# Side-chain replacements in a minibinder for a Nudix hydrolase domain protein

The starting design was a helical minibinder of 77 residues, directed against a Nudix hydrolase domain-containing protein from Lachnoclostridium phytofermentans. All structures and binding outcomes described here were predicted by computer, and none was measured.

Target sequence: MEKYKIVVKGLVKNEGKYAIVQRWYDDRIQDPYRWGFVDGQIEFGESPDKAVVRLIREQLGIDSVMDRVLYTWTYMVGDTFYIGICYECFALQTETILSEDLQKMMWVVPKQFAKHIDNEDIIHDLRMVMEF

Starting binder sequence: NNDDDDEDFDELADEAADVIERFLSGRGDPKDAAEELAEIMARMADEILETGELDEEQREAYAIVNRVYRAIMERLQ

A model of the two together, with the target as the first chain:
């Protein structure tokens, strides 16, 4: 049997703006202190669409509704196959309470993504599915 | 919506193959094909989690579907 992990990313939206976050700890993609989106691994037995809503609640302190799969990707880390799924979600609130692993967050329009997010893989993937 | 609760990975891979075949034969809107593939891949991931297993054939199938999906998305830019 092959080693695998499933990671999810949530683009949570309110009135045309998306929540972006800045972490200060390393995640598995080695992106400390850079801007990105809410993400994380699924829990045991958890479906990915439920995981993204849980992660938004845990990291931003807001409820959300998963709207659709926005895009998917795969990659290898050593001998482990990673499945990535990015969802678009609707925020049910905009007032946030950040988890301890987040340093900052902002609500930004897509035109501002490239201003704050310098991870070229993230920007490339977003440009596949939206204009900015 | 969970009307497809008995689908297994192989059935989902066949669904993806059908979408890809329609796209390659010039039928349908490429955007609709990409959206269908993204949803099918999400369900394939659910199936992997439900069984708790991923064999080499399943990994290769997922990777191929994802590669075609992303190629379609690149053309839509």
């Amino acid at each position: 049997m092959e080693k695998y992990k499933i990671v999810v990313k949530g683009l949570v939206k309110n009135e045309g703006k998306y929540a972006i976050v800045q972490r200060w700890y390393d995640d598995r993609i080695q992106d400390p202190y850079r801007w990105g989106f809410v993400d994380g691994q699924i829990e045991f037995g958890e479906s990915p669409d439920k995981a993204v809503v849980r992660l938004i609640r845990e990291q931003l302190g807001i409820d959300s509704v998963m709207d659709r799969v926005l895009y998917t990707w795969t990659y290898m880390v050593g001998d482990t196959f990673y499945i990535g799924i990015c969802y678009e979600c609707f925020a049910l609130q905009t007032e946030t309470i950040l988890s301890e692993d987040l340093q900052k967050m902002m609500w930004v329009v897509p035109k501002q993504f490239a201003k704050h997010i310098d991870n070229e893989d993230i920007i490339h993937d977003l440009r596949m599915v939206m204009e900015f | 919506n969970n009307d497809d609760d008995d689908e297994d990975f192989d059935e989902l891979a066949d669904e993806a193959a059908d979408v890809i075949e329609r796209f390659l034969s010039g039928r349908g809107d490429p955007k609709d094909a990409a959206e269908e593939l993204a949803e099918i891949m999400a369900r394939m991931a659910d199936e992997i989690l439900e069984t708790g297993e991923l064999d080499e054939e399943q990994r290769e199938a997922y990777a191929i579907v994802n590669r075609v999906y992303r190629a379609i998305m690149e053309r839509l830019q």

The binder lay against the target's β-strands with its second and third helices. In helix 2, Ala38 and Glu39 touched target Val69, while Leu49 met target Ile6, Ile42 and Pro48. The loop between these helices ran alongside the target's N-terminus. Helix 3 extended from target Phe81, past the strand bearing Thr72, to a target helix carrying Asp125 and Met128. Each mutant was compared with the parent sequence, meaning the best design up to that point.

## 1. Ala38→Tyr

The methyl group of binder Ala38 rested against target Val69. With tyrosine in its place, the mutant was a far poorer predicted binder and was discarded. No reliable bound arrangement emerged, possibly because helix 2 lay too close to the target strand to admit an aromatic ring.

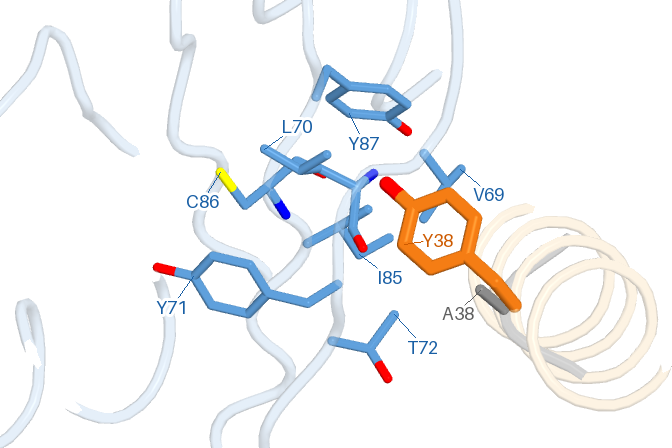
Ala38→Tyr overlaid on the parent's pose near target Val69, Tyr71 and Ile85, with the old side chain gray, the new one orange and target residues blue. In every panel, a dashed line is a polar contact in that particular model; a bond that most other predictions lack is treated as absent in the text.

## 2. Leu54→Trp

Binder Leu54, in the connecting loop, packed against target Tyr4 and shared a backbone-to-backbone hydrogen bond with target Glu2. Tryptophan was expected to reduce affinity sharply, and the parent sequence stood. The complex could not be modelled with confidence. Tryptophan is hydrophobic too, but its broad, rigid rings may not have fitted where the backbones came together.

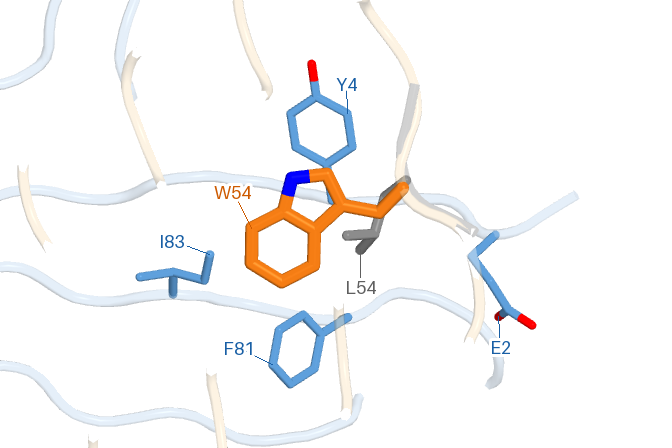
Leu54→Trp beside target Glu2, Tyr4, Phe81 and Ile83.

## 3. Leu54→Tyr

The same leucine, next to target Glu2 and Tyr4, was exchanged for tyrosine. This mutant was a much poorer predicted binder and was set aside. Its placement on the target was uncertain. That both aromatic residues fared badly suggested a site unsuited to flat, inflexible side chains.

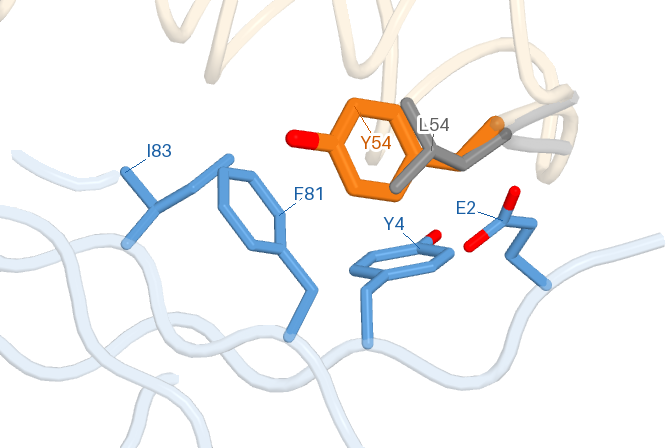
Leu54→Tyr superimposed on the parent's pose, with target Glu2, Tyr4, Phe81 and Ile83.

## 4. Leu54→Arg

Arginine next took the place of the leucine that lay against target Tyr4. A large reduction in affinity was predicted, so Leu54 stayed. No dependable pose was found. Although arginine is flexible and target Glu2 offered an opposite charge, its guanidinium group was probably costly to accommodate in a largely nonpolar contact.

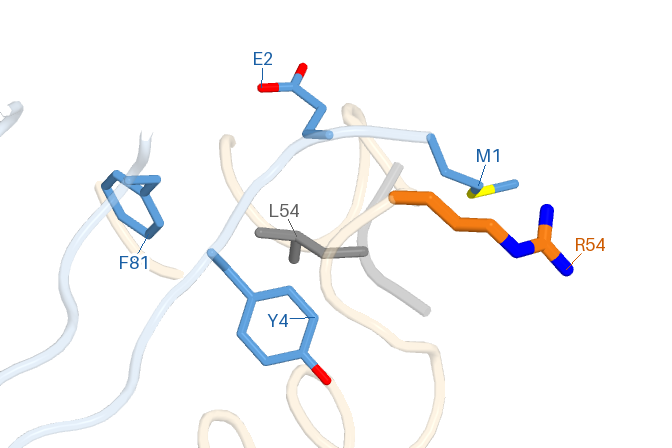
Leu54→Arg laid onto the parent's pose, with target Met1, Glu2, Tyr4 and Phe81.

## 5. Met41→Leu + Glu56→Gly

Binder Met41, in helix 2, packed against target Thr72. Glu56, early in helix 3, made a backbone hydrogen bond with target Glu2 but also brought two negative charges close together. The double mutant was a better predicted binder and became the parent sequence.

Leu41 only grazed Thr72, Gly56 scarcely reached Glu2, and binder Ala38 and Glu39 lost contact with target Val69. With packing diminished, relief of charge repulsion was a plausible source of the gain, although neither replacement was tested alone.

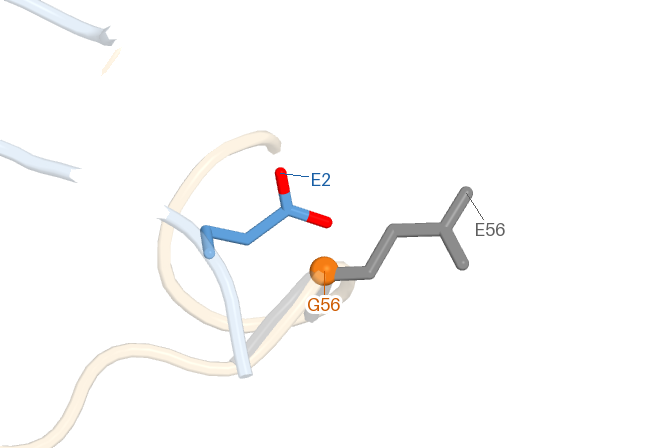
Glu56→Gly next to target Glu2.

## 6. Asn2→Ser

Binder Asn2, near the start of the chain, had no lasting contact with the target. Serine left predicted affinity essentially unchanged and was not adopted. It made no steady contact either, as might be expected of a small polar residue away from the interface.

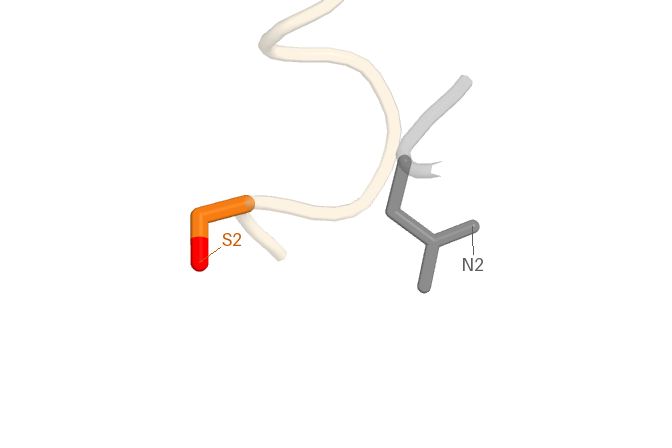
Asn2→Ser with the old binder overlaid on the new pose and no target residue near enough to draw.

## 7. Leu54→Asn + Tyr62→Arg

In the parent sequence, Leu54 packed against target Glu2 and Tyr4, while Tyr62 of helix 3 covered target Thr74, Phe81 and Ile83. Together, the replacements were expected to reduce affinity greatly, and neither was kept. The binder had no well-defined position on the target. Both changes put strongly polar groups against mostly hydrophobic surfaces, so either or both could have been responsible.

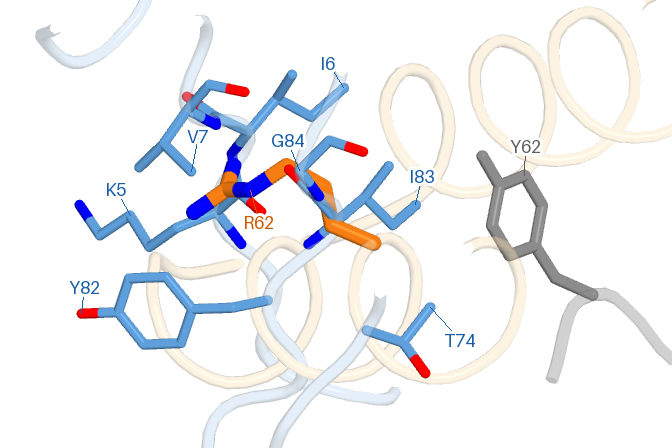
Tyr62→Arg superimposed on the parent's pose, near target Ile6, Thr74, Tyr82 and Ile83.

## 8. Leu54→Met

Methionine was substituted for binder Leu54, which still touched target Glu2 and Tyr4. The replacement was expected to enhance affinity and was carried forward.

Met54 preserved the backbone hydrogen bond and both packing contacts, and it also reached target Phe81. Elsewhere, binder Glu39 regained target Val69, and binder Tyr69 picked up target Thr72. Methionine is nonpolar, unbranched and flexible, so it could probably extend toward Phe81 without the bulk of tryptophan or tyrosine, or the polarity of arginine or asparagine.

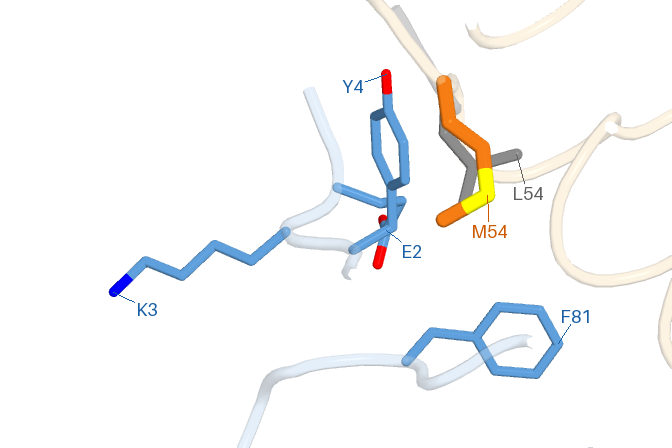
Leu54→Met among target Glu2, Lys3, Tyr4 and Phe81.

## 9. Asn66→Leu

Midway along helix 3, binder Asn66 formed a hydrogen bond with target Thr72 and packed against Trp73 and Thr74. The leucine mutant proved a far poorer predicted binder, and asparagine was retained. No convincing complex was obtained. Leucine resembles asparagine in size but has no side-chain donor or acceptor, so it may have buried polar groups on the target strand without offering them a partner.

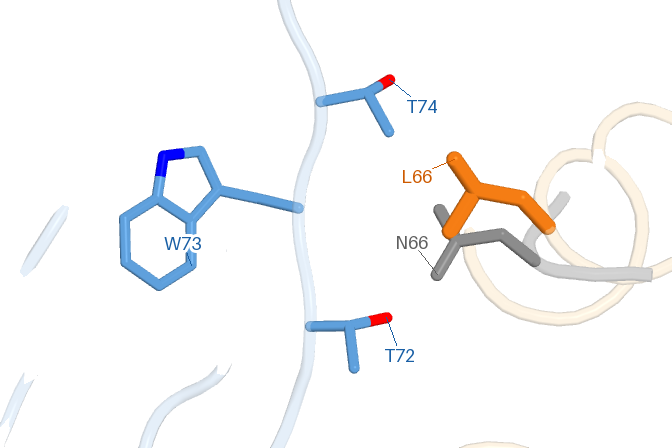
Asn66→Leu facing target Thr72, Trp73 and Thr74.

## 10. Leu49→Tyr + Arg59→Asn

Binder Leu49 sat in a hydrophobic patch formed by target Tyr4, Ile6, Ile42 and Pro48. Binder Arg59 packed against target Glu2 and Phe81 and formed a salt bridge with Glu2. Predicted affinity fell steeply, leaving the parent sequence in place. The mutant's pose was too uncertain to interpret. Tyrosine may have crowded the patch, and the short, neutral asparagine could not supply a salt bridge, but their effects could not be separated.

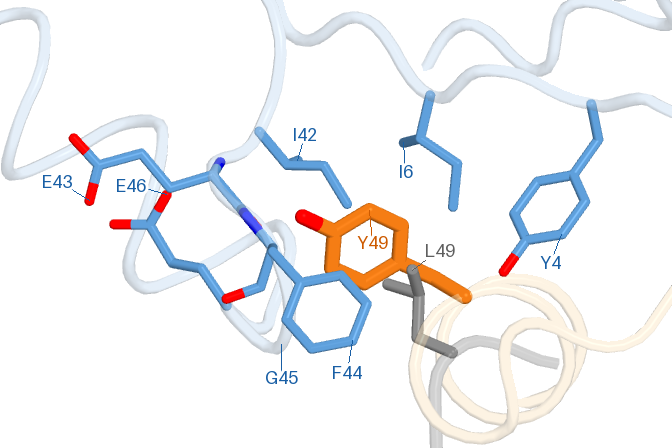
Leu49→Tyr laid onto the parent's pose, with target Tyr4, Ile6, Ile42 and Glu46.

## 11. Tyr69→Met

Binder Tyr69, in helix 3, lay against target Tyr71 and Thr72. Methionine here gave a better predicted binder, which became the new parent sequence.

Met69 touched the same two residues, but contacts shifted around it. Binder Ala42 gained packing with target Val69, Met73 with target Tyr71, and Glu74 with target His124, while binder Arg70 lost packing with target Trp73. The slimmer side chain may have let both helices settle more snugly.

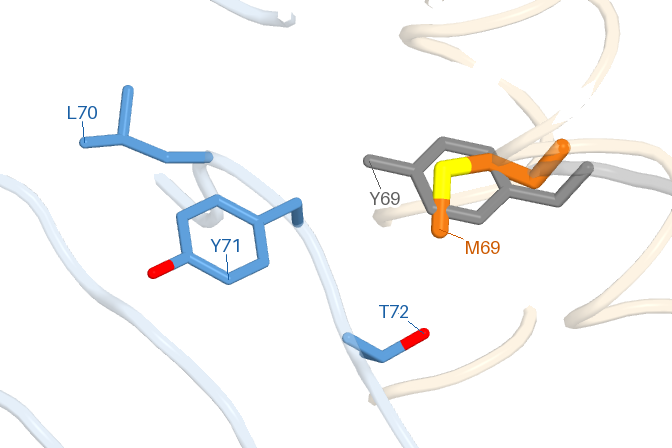
Tyr69→Met alongside target Leu70, Tyr71 and Thr72.

## 12. Lys31→Arg

Binder Lys31, in helix 2, did not consistently touch the target. The arginine mutant was neither a better nor a poorer predicted binder and was not taken further. Arg31 kept the positive charge and likewise stayed clear of the interface. Binder Met54 lost its packing against target Glu2, with no evident consequence.

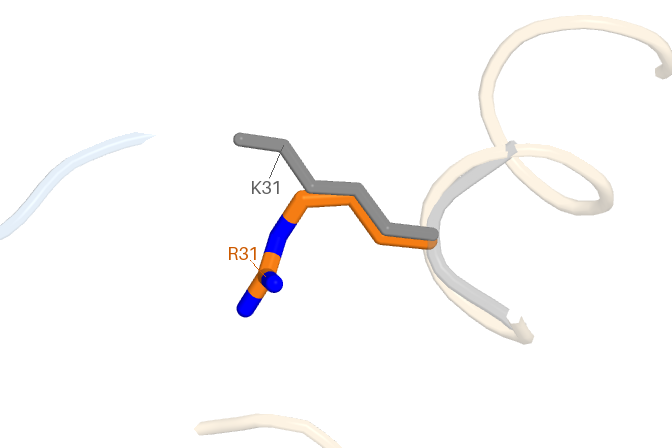
Lys31→Arg, with no target residue within drawing range.

## 13. Asp32→Glu + Arg67→Ala

Neither binder Asp32 in helix 2 nor Arg67 in helix 3 had a steady partner on the target. Expected affinity stayed about level, and so the parent sequence was kept. The new residues also lacked stable contacts. Although position 67 adjoined Asn66, a helix turns about 100 degrees per residue, so neighbours can face quite different surroundings.

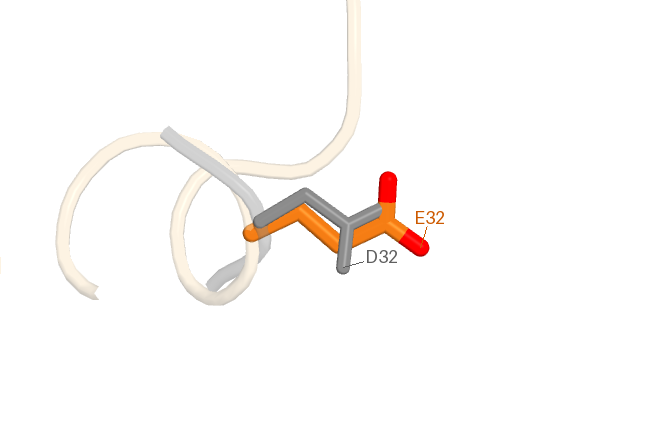
Asp32→Glu, with no target residue close enough to be shown.

## 14. Gly56→Ala

Binder Gly56 made only glancing contact with target Glu2. Alanine made no appreciable difference to predicted affinity, and glycine remained. The added methyl group did pack against Glu2, but this small contact apparently contributed little. Both residues avoided the like-charge pairing of the original glutamate.

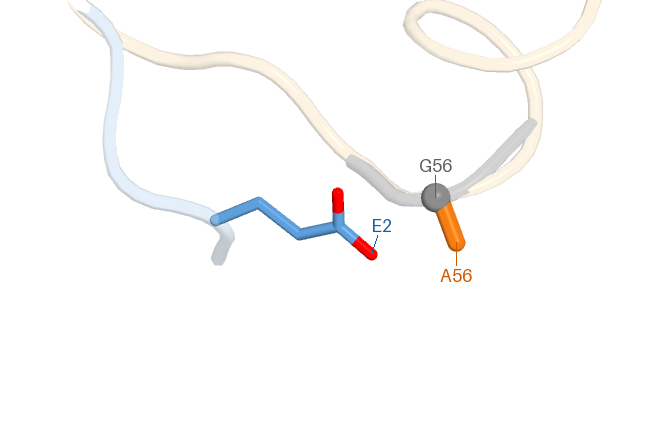
Gly56→Ala beside target Glu2.

## 15. Met73→Leu

Near the end of helix 3, binder Met73 packed against target Tyr71, Met128 and Val129. The leucine mutant was a comparable predicted binder and did not displace the parent sequence.

Leu73 kept Met128 and Val129 but no longer reached Tyr71. Binder Leu41 gained packing with target Thr72, while binder Ala42, Leu49 and Met54 lost packing with target Val69, Tyr4 and Glu2, respectively. Either nonpolar side chain seemed adequate against the target helix.

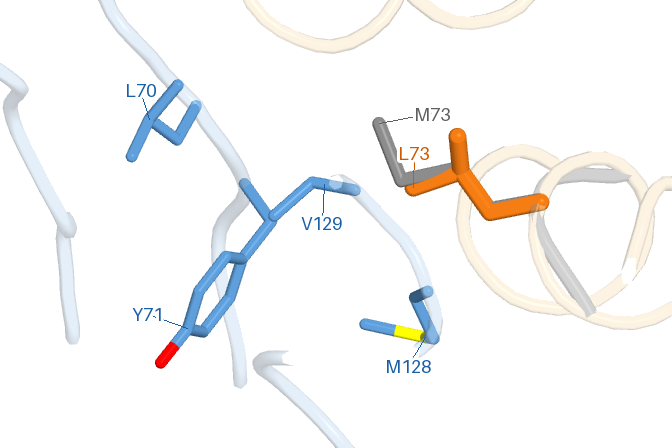
Met73→Leu near target Leu70, Tyr71, Met128 and Val129.

## 16. Glu39→Leu

Binder Glu39 packed against target Val69 and formed a hydrogen bond with its backbone. With leucine, predicted affinity was much the same, and the replacement was not kept. Leu39 made no persistent contact, which suggested that the glutamate's interactions had added little, perhaps because water competes well for exposed hydrogen bonds.

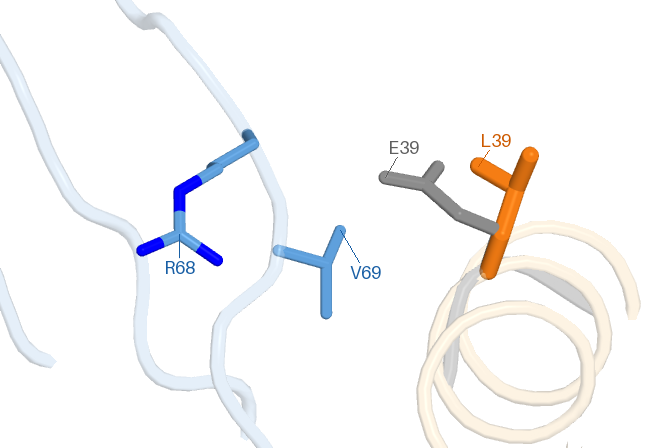
Glu39→Leu next to target Arg68 and Val69.

## What the predictions favor

The best design was mutant 11, which carried Met41→Leu + Leu54→Met + Glu56→Gly + Tyr69→Met. It was a far better predicted binder than the starting design, and its interface was modelled with confidence.

Final binder sequence: NNDDDDEDFDELADEAADVIERFLSGRGDPKDAAEELAEILARMADEILETGEMDGEQREAYAIVNRVMRAIMERLQ

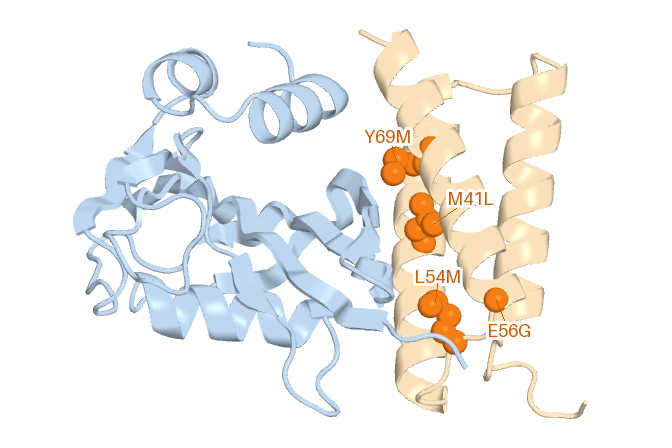
The final complex, with the target pale blue, the binder pale orange and side chains that differ from the start as orange spheres.

Against this target, the predictions favored flexible, nonpolar side chains at two binder positions: methionine at 54, against target Tyr4 and Phe81, and methionine at 69, against target Tyr71 and Thr72. Position 66 favored asparagine, able to hydrogen bond with target Thr72, over leucine. Methionine or leucine served at 73, and a small neutral residue suited 56, beside target Glu2.

Binder Leu49 and Tyr62 covered hydrophobic patches, and Arg59 paired with target Glu2. All three appeared worth preserving, though each was changed only in a double mutant. Binder Arg70, which formed a hydrogen bond with the backbone of target Thr72 and a salt bridge with Asp125, was never varied.

The predictions argued against a large ring at binder position 38, aromatic or positively charged residues at 54 and, more tentatively, a negative charge at 56. Replacements at positions that did not touch the target offered no predicted gain.